A phenylalanine in a loop of the target lay at the heart of this site, ringed by antibody side chains and flanked by an aspartate and a proline. The target was the UPF0102 protein G01um10142_290 from the Parcubacteria group, and the binder was an antibody Fv. All structures and effects here were predicted and judged at the interface by computer, not measured.

The target sequence: MNTKELGFLAEGIARHYLIKKGYKILAANYKMSFGEVDIVAQKDDVVIFAEVKANNKLYEGLEPEMRVDYKKKNKLIGLATAYMLNKKLSDFPWQIDIISVIFDSENKKANIKHFKNAVNNY

The starting Fv: VH: EVQLVESGGDLVKPGGSLKLSCAASGFTVEEAALSWVRQTPDKRLEWVATIYGVLGLIYYPDTVKGRFTISRDNAKNTLYLQMSSLKSEDTAMYYCTRIVVLNQGRVRVMLYWGQGTSVTVSS VL: NIMMTQSPSSLAVSAGEKVTMNCKSSQSVFDENKGKNYLAWYQQKPGQSPKLLIYWASNRASGVPDRFTGSGSGTDFTLTISSVQTEDLAVYYCHQNLRASGQTFGGGTKLEIK

Modelled complex:
Amino acid sequence: MNTKELGFLAEGIARHYLIKKGYKILAANYKMSFGEVDIVAQKDDVVIFAEVKANNKLYEGLEPEMRVDYKKKNKLIGLATAYMLNKKLSDFPWQIDIISVIFDSENKKANIKHFKNAVNNY
Amino acid sequence: EVQLVESGGDLVKPGGSLKLSCAASGFTVEEAALSWVRQTPDKRLEWVATIYGVLGLIYYPDTVKGRFTISRDNAKNTLYLQMSSLKSEDTAMYYCTRIVVLNQGRVRVMLYWGQGTSVTVSS
Amino acid sequence: NIMMTQSPSSLAVSAGEKVTMNCKSSQSVFDENKGKNYLAWYQQKPGQSPKLLIYWASNRASGVPDRFTGSGSGTDFTLTISSVQTEDLAVYYCHQNLRASGQTFGGGTKLEIK
């Protein structure tokens, strides 16, 4: 399975994980002129922007959430802000989460790590 | 300028019903997060209901759930609180408040308050 | 639900004095993911509606004088007025809103000026 196929599968797994945890999916693969948000979800009054990372268990060491660099963080914040404005959600709190999907080919399974509010602008 | 003006408070008997209004100006009720908060005679504050406009979320504490209904009329830019099965414990000054989010989407606060309307539930 | 207890229920001081009032919650109001305490302080002067003073335990709202200081974490919180002014005559309420579905106020602390 190539990198594109792993990414596509991981987004589906992350979406189902969020639904099972009681999140309402508002959008998936939401495209704007300057980027794309993988998943937009809601739990209670909070709007969640989820960035999905796909990794193979064979490449242990650095946690996937630790690889969101400064430029990507600023882009995600910009996308979240634009979404909230465009959807007239300015009176609602929001956060950016990272969902790491770690594929274990030896056991034919995927493990999920959910890092809540992992991206912020301070 | 944001303003909130409550009306409709009255003297009612236990078991009765009453509808409070909150006329809003300076913002659109349809897009806003709005709450009712009451102040009992002993000066305690109690959150009563919240409506989150665009997402269609409504919350009540257990003390009023099933008896009170928060609603709005977007054409009149007005928030309502329909109260039924009123009890003496519902005697209070009822405030309308607008919830805003500070620190770029991080923290909700009750920033704007009306002057209140008085409800008395008594035999 | 999270109960909020304030102490003292009232106090009286002379202008220029320092006052401290306390707020205790039955459960933590700290959000581990945000790293913030969802605790606010409101001021209600006689004949007026409540006005926001402090949010996130220690952040002053716009236009609030720097003599008002909020502190604390978890379940124990303090509002301090470093040099009380006559216009500070009010009841002070703490408020938690960790979840939108379950908000609660403390019983208030009445500040009087001798």

Numbering runs sequentially along each chain; antibody residues are marked VH or VL, and unmarked ones are the target's. Each candidate was compared with the template, the best design up to that point.

The first candidate was VH R108Y, in CDR-H3, where the arginine formed a salt bridge with D45. Predicted affinity fell sharply, and the complex could no longer be modelled reliably. Tyrosine has no positive charge to offer an aspartate, which probably explains the loss.

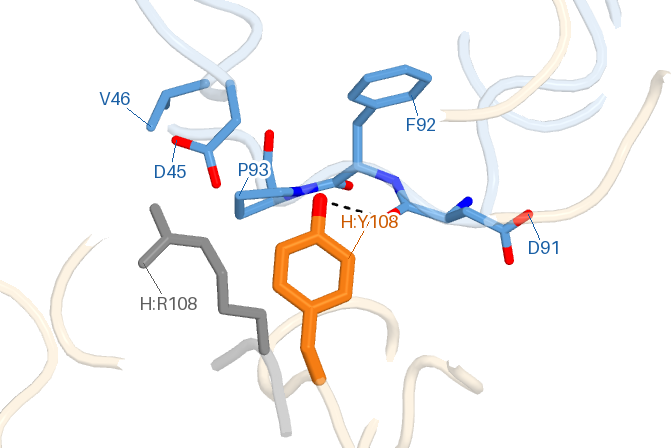
VH R108Y near D45, D91 and F92, with the old side chain gray, the new one orange and target residues blue. In every panel, a dashed line is a polar contact in that particular model; the text follows the consensus of the predictions, so the two can differ.

VH Y59F removed a hydroxyl from a CDR-H2 tyrosine that only grazed D44 and D45. It was predicted to bind far worse, with no trustworthy placement on the target. Such light contact hardly accounted for that, though the hydroxyl may have suited this acidic loop better than a bare ring.

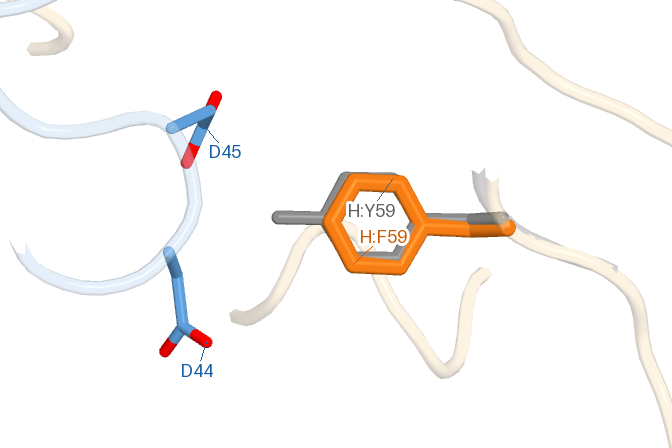
VH Y59F, laid onto the earlier design's pose, beside D44 and D45.

Next came VH V101K/VL A100R. The CDR-H3 valine rested against D91, F92 and P93, and the CDR-L3 alanine against D45. The pair was computed to be strongly unfavorable, leaving the binding mode uncertain. Long, charged side chains may have crowded these spots despite the nearby aspartates, but neither substitution could be blamed individually.

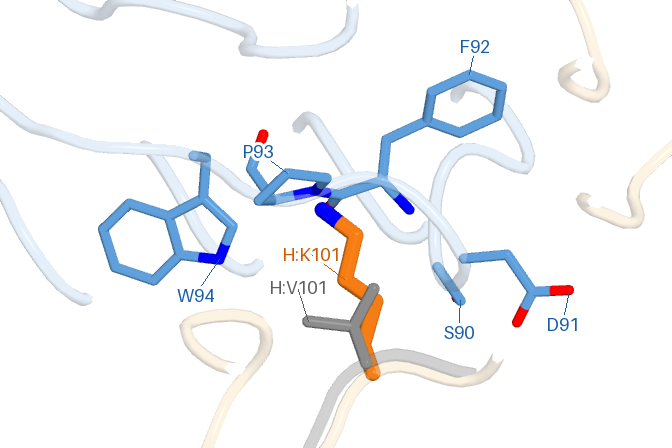
VH V101K, laid onto the earlier design's pose, with the target stretch from S90 to W94.

In CDR-L1, VL N33D replaced an asparagine that lay against K116 and made a backbone hydrogen bond to N117. Predicted affinity rose, and this became the template. The aspartate still touched K116, while the hydrogen bond was absent from this model. A negative charge beside the lysine plausibly helped, although no salt bridge appeared.

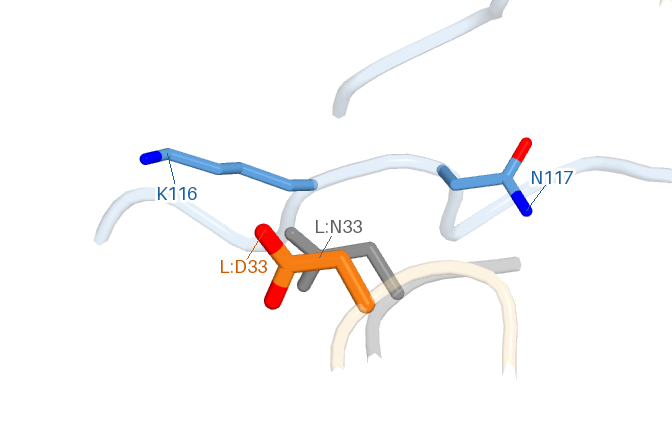
VL N33D beside K116 and N117.

VH V101L lengthened the valine on D91, F92 and P93 by one carbon, keeping it hydrophobic. The candidate was predicted to bind much worse, and no dependable complex emerged. Since leucine brought no charge, size or shape seemed the likelier problem.

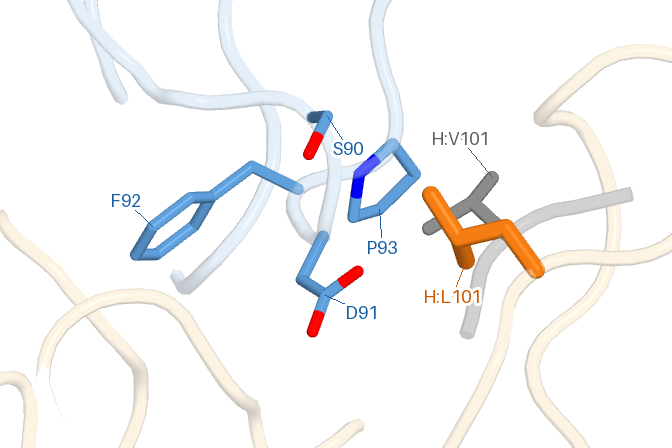
VH V101L with S90, D91, F92 and P93.

VH R106Q/VL A61Y altered a CDR-H3 arginine lying against W94 and Y122, and a CDR-L2 alanine with no lasting target contact. The combination was computed to be favorable, and both substitutions entered the template. The glutamine kept Y122 and hydrogen-bonded to the W94 backbone, while the tyrosine stayed clear of the target. VL K34 also shifted from Q95 and N117 to the W94 backbone. A neutral amide may have suited this strand edge, but neither substitution was tested alone.

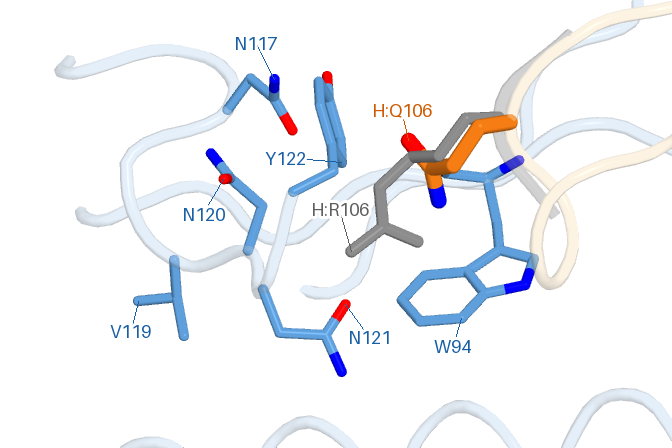
VH R106Q among W94, N117, N120, N121 and Y122.

VH E31K/VH Q104L reversed the charge of a CDR-H1 glutamate salt-bridged to K88 and replaced a CDR-H3 glutamine that, in this template, just brushed W94 and N121. Predicted affinity fell. The lysine still touched K88, without the salt bridge. The leucine met I77 and W94 and made a backbone hydrogen bond to N120; VH Q106 gained bonds to N117 and N120, and VL K34 lost its bond to W94. Repulsion between the lysines may have outweighed the new contacts, though the two effects were not separated.

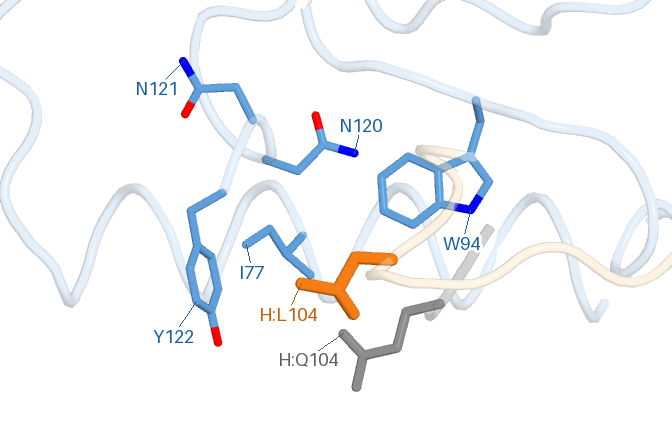
VH Q104L with I77, W94, N120, N121 and Y122.

Then came VH Y52H/VH Q106M. The CDR-H2 tyrosine hydrogen-bonded to D45 and leaned on D45 and F92, while the glutamine held the W94 backbone and touched Y122. Predicted affinity was essentially unchanged, so the template stayed. Both hydrogen bonds disappeared, but histidine and methionine preserved the packing, and VL K34 regained contact with Q95 and N117. Packing may have mattered more than those bonds, or gains and losses may have cancelled.

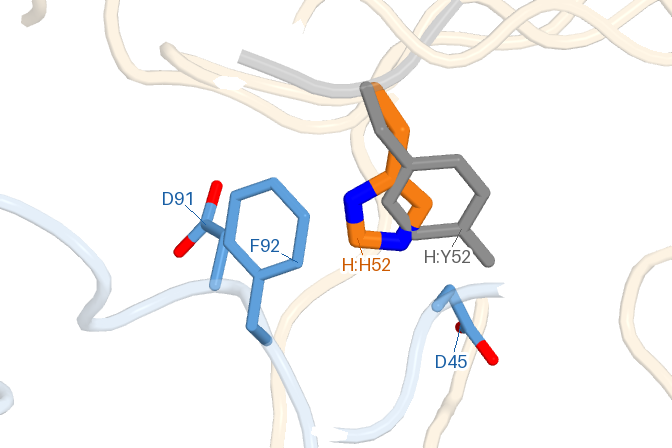
VH Y52H with D45, D91 and F92.

VH G105I/VL K34S changed a CDR-H3 glycine that paired backbone to backbone with W94, and the CDR-L1 lysine bonded to that same residue's backbone. This was computed to be highly unfavorable, and the Fv found no convincing position. Isoleucine may have obstructed the close approach that glycine allowed, and serine may have been too short to reach; either could have been responsible.

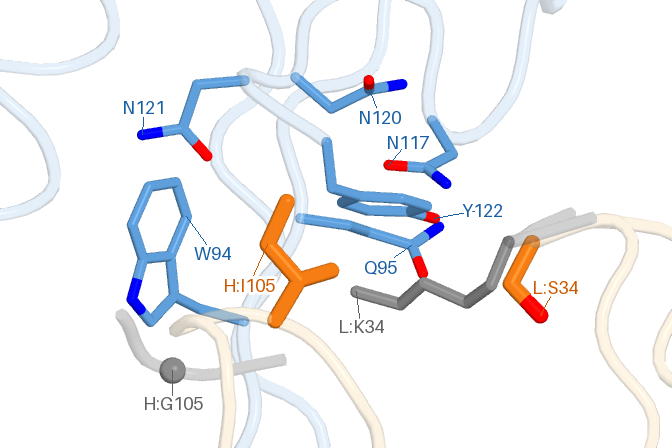
VH G105I/VL K34S near W94, Q95 and N117.

VH V101L was tried on the current template, where the valine still sat on D91, F92 and P93. Once more, predicted affinity dropped steeply. This time the leucine could be modelled, and it touched the same residues, so the contacts alone did not explain the penalty.

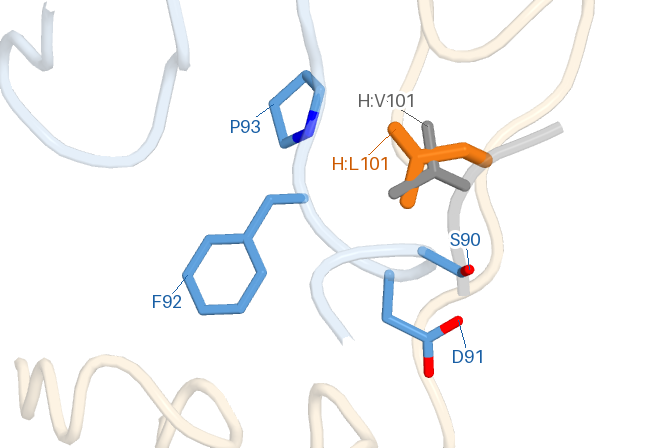
VH V101L against the loop from S90 to P93.

Next door, VH V100T placed a hydroxyl on a side chain that only skimmed D91. The substitution was computed to be about neutral and was not kept. Threonine remained just as peripheral, while VH A33 picked up packing against D91. Similar shape and little contact probably made the exchange harmless.

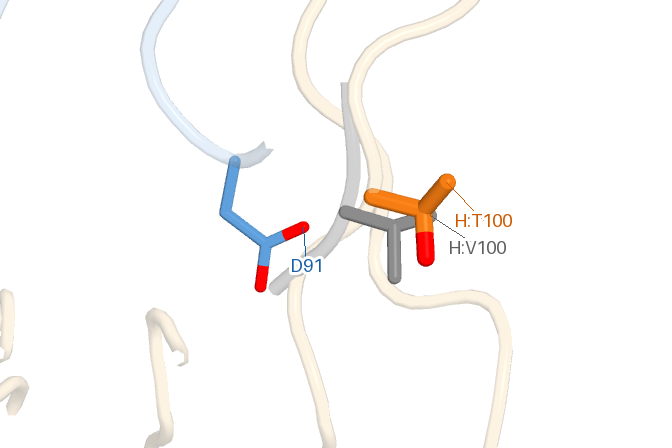
VH V100T beside D91.

VL K34R exchanged the lysine bonded to the W94 backbone for another positive side chain. It was predicted to bind better and became the template. The arginine hydrogen-bonded to Q95 and lay against N117. VH N103 and VH Q104 settled onto Y122, the latter also onto W94, although VL D33 lost a backbone bond to N117 that had reappeared. The longer reach and broad guanidinium group may have helped seat the neighboring CDR-H3.

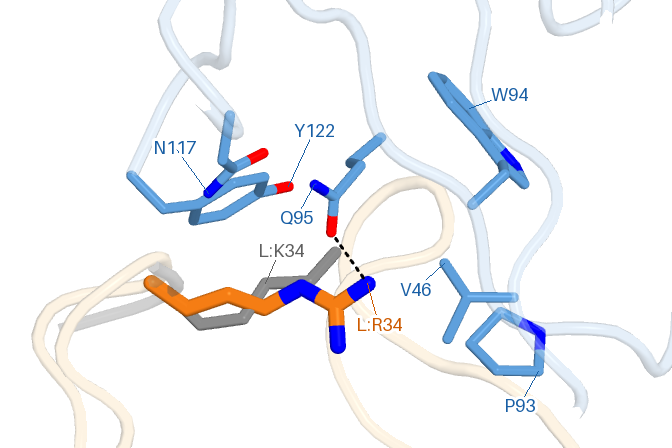
VL K34R with W94, Q95, N117 and Y122.

With that arginine in place, VH V101L again replaced the valine touching D91, F92 and P93. The computed effect was severely unfavorable. Leucine retained those partners, and VH Q106 gained a bond to Y122, but VH N103 and VH Q104 came off Y122 and the VH Q104 bond to N121 was lost. The extra bulk may have displaced the rest of the loop.

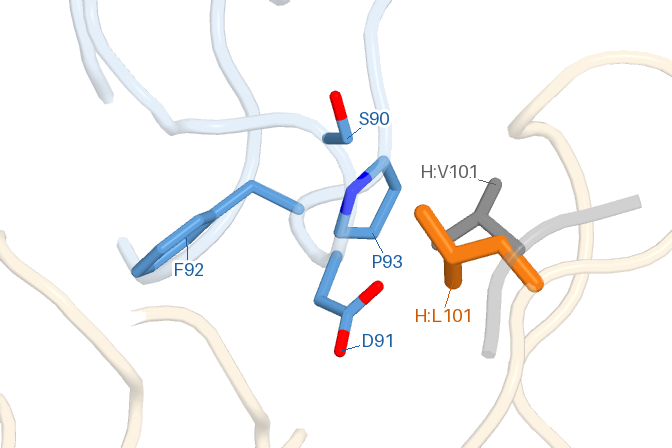
VH V101L next to D91, F92 and P93.

VH Q106S shortened the glutamine, which by then hydrogen-bonded to N117 and the W94 backbone and touched Y122. Predicted affinity fell. Serine kept only the Y122 contact. VL R34 picked up a bond to the W94 backbone, but VH N103 and VH Q104 left Y122, and the bond to N121 went too. Since methionine had been tolerated in an earlier pair, length may have counted as much as hydrogen bonding.

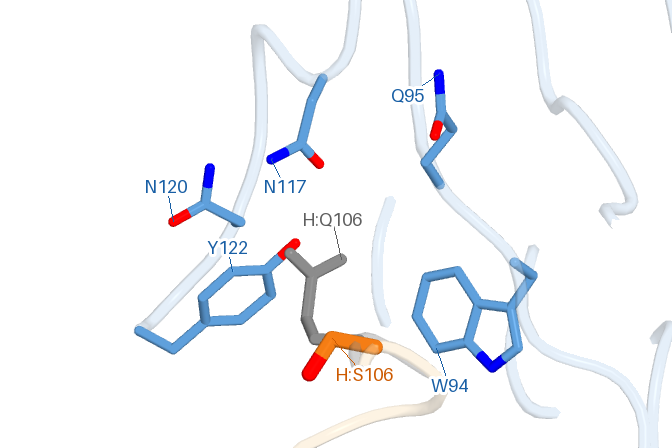
VH Q106S with W94, Q95, N117, N120 and Y122.

The best design overall was therefore the template carrying VH R106Q and VL N33D/K34R/A61Y. It was predicted to bind far better than the start, with a confidently modelled interface.

Its sequence: VH: EVQLVESGGDLVKPGGSLKLSCAASGFTVEEAALSWVRQTPDKRLEWVATIYGVLGLIYYPDTVKGRFTISRDNAKNTLYLQMSSLKSEDTAMYYCTRIVVLNQGQVRVMLYWGQGTSVTVSS VL: NIMMTQSPSSLAVSAGEKVTMNCKSSQSVFDEDRGKNYLAWYQQKPGQSPKLLIYWASNRYSGVPDRFTGSGSGTDFTLTISSVQTEDLAVYYCHQNLRASGQTFGGGTKLEIK

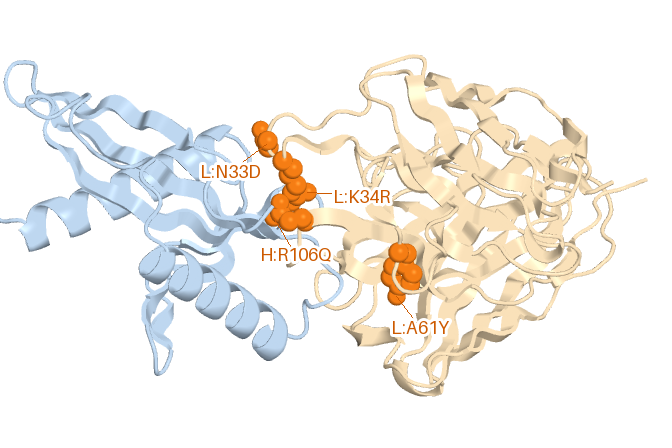
The final complex, with the target pale blue, the binder pale orange and side chains differing from the start as orange spheres.

What did this target want? The predictions favored complementary charges: VH R108 at D45, VL D33 beside K116 and probably VH E31 at K88, along with the untested salt bridge from VH R98 to D91. Around F92, they favored compact valine at VH 101, with packing from VH Y52 and VH L55. They also favored tyrosine at VH 59, which hydrogen-bonded to the D45 backbone in the final model. Along W94, Q95, N117 and Y122, the preference was for arginine at VL 34, a long neutral side chain such as glutamine at VH 106, and probably glycine at VH 105. The changes to avoid, by these predictions, were enlarging VH V101, removing the VH R108 charge or the VH Y59 hydroxyl, and cutting VH Q106 back to serine.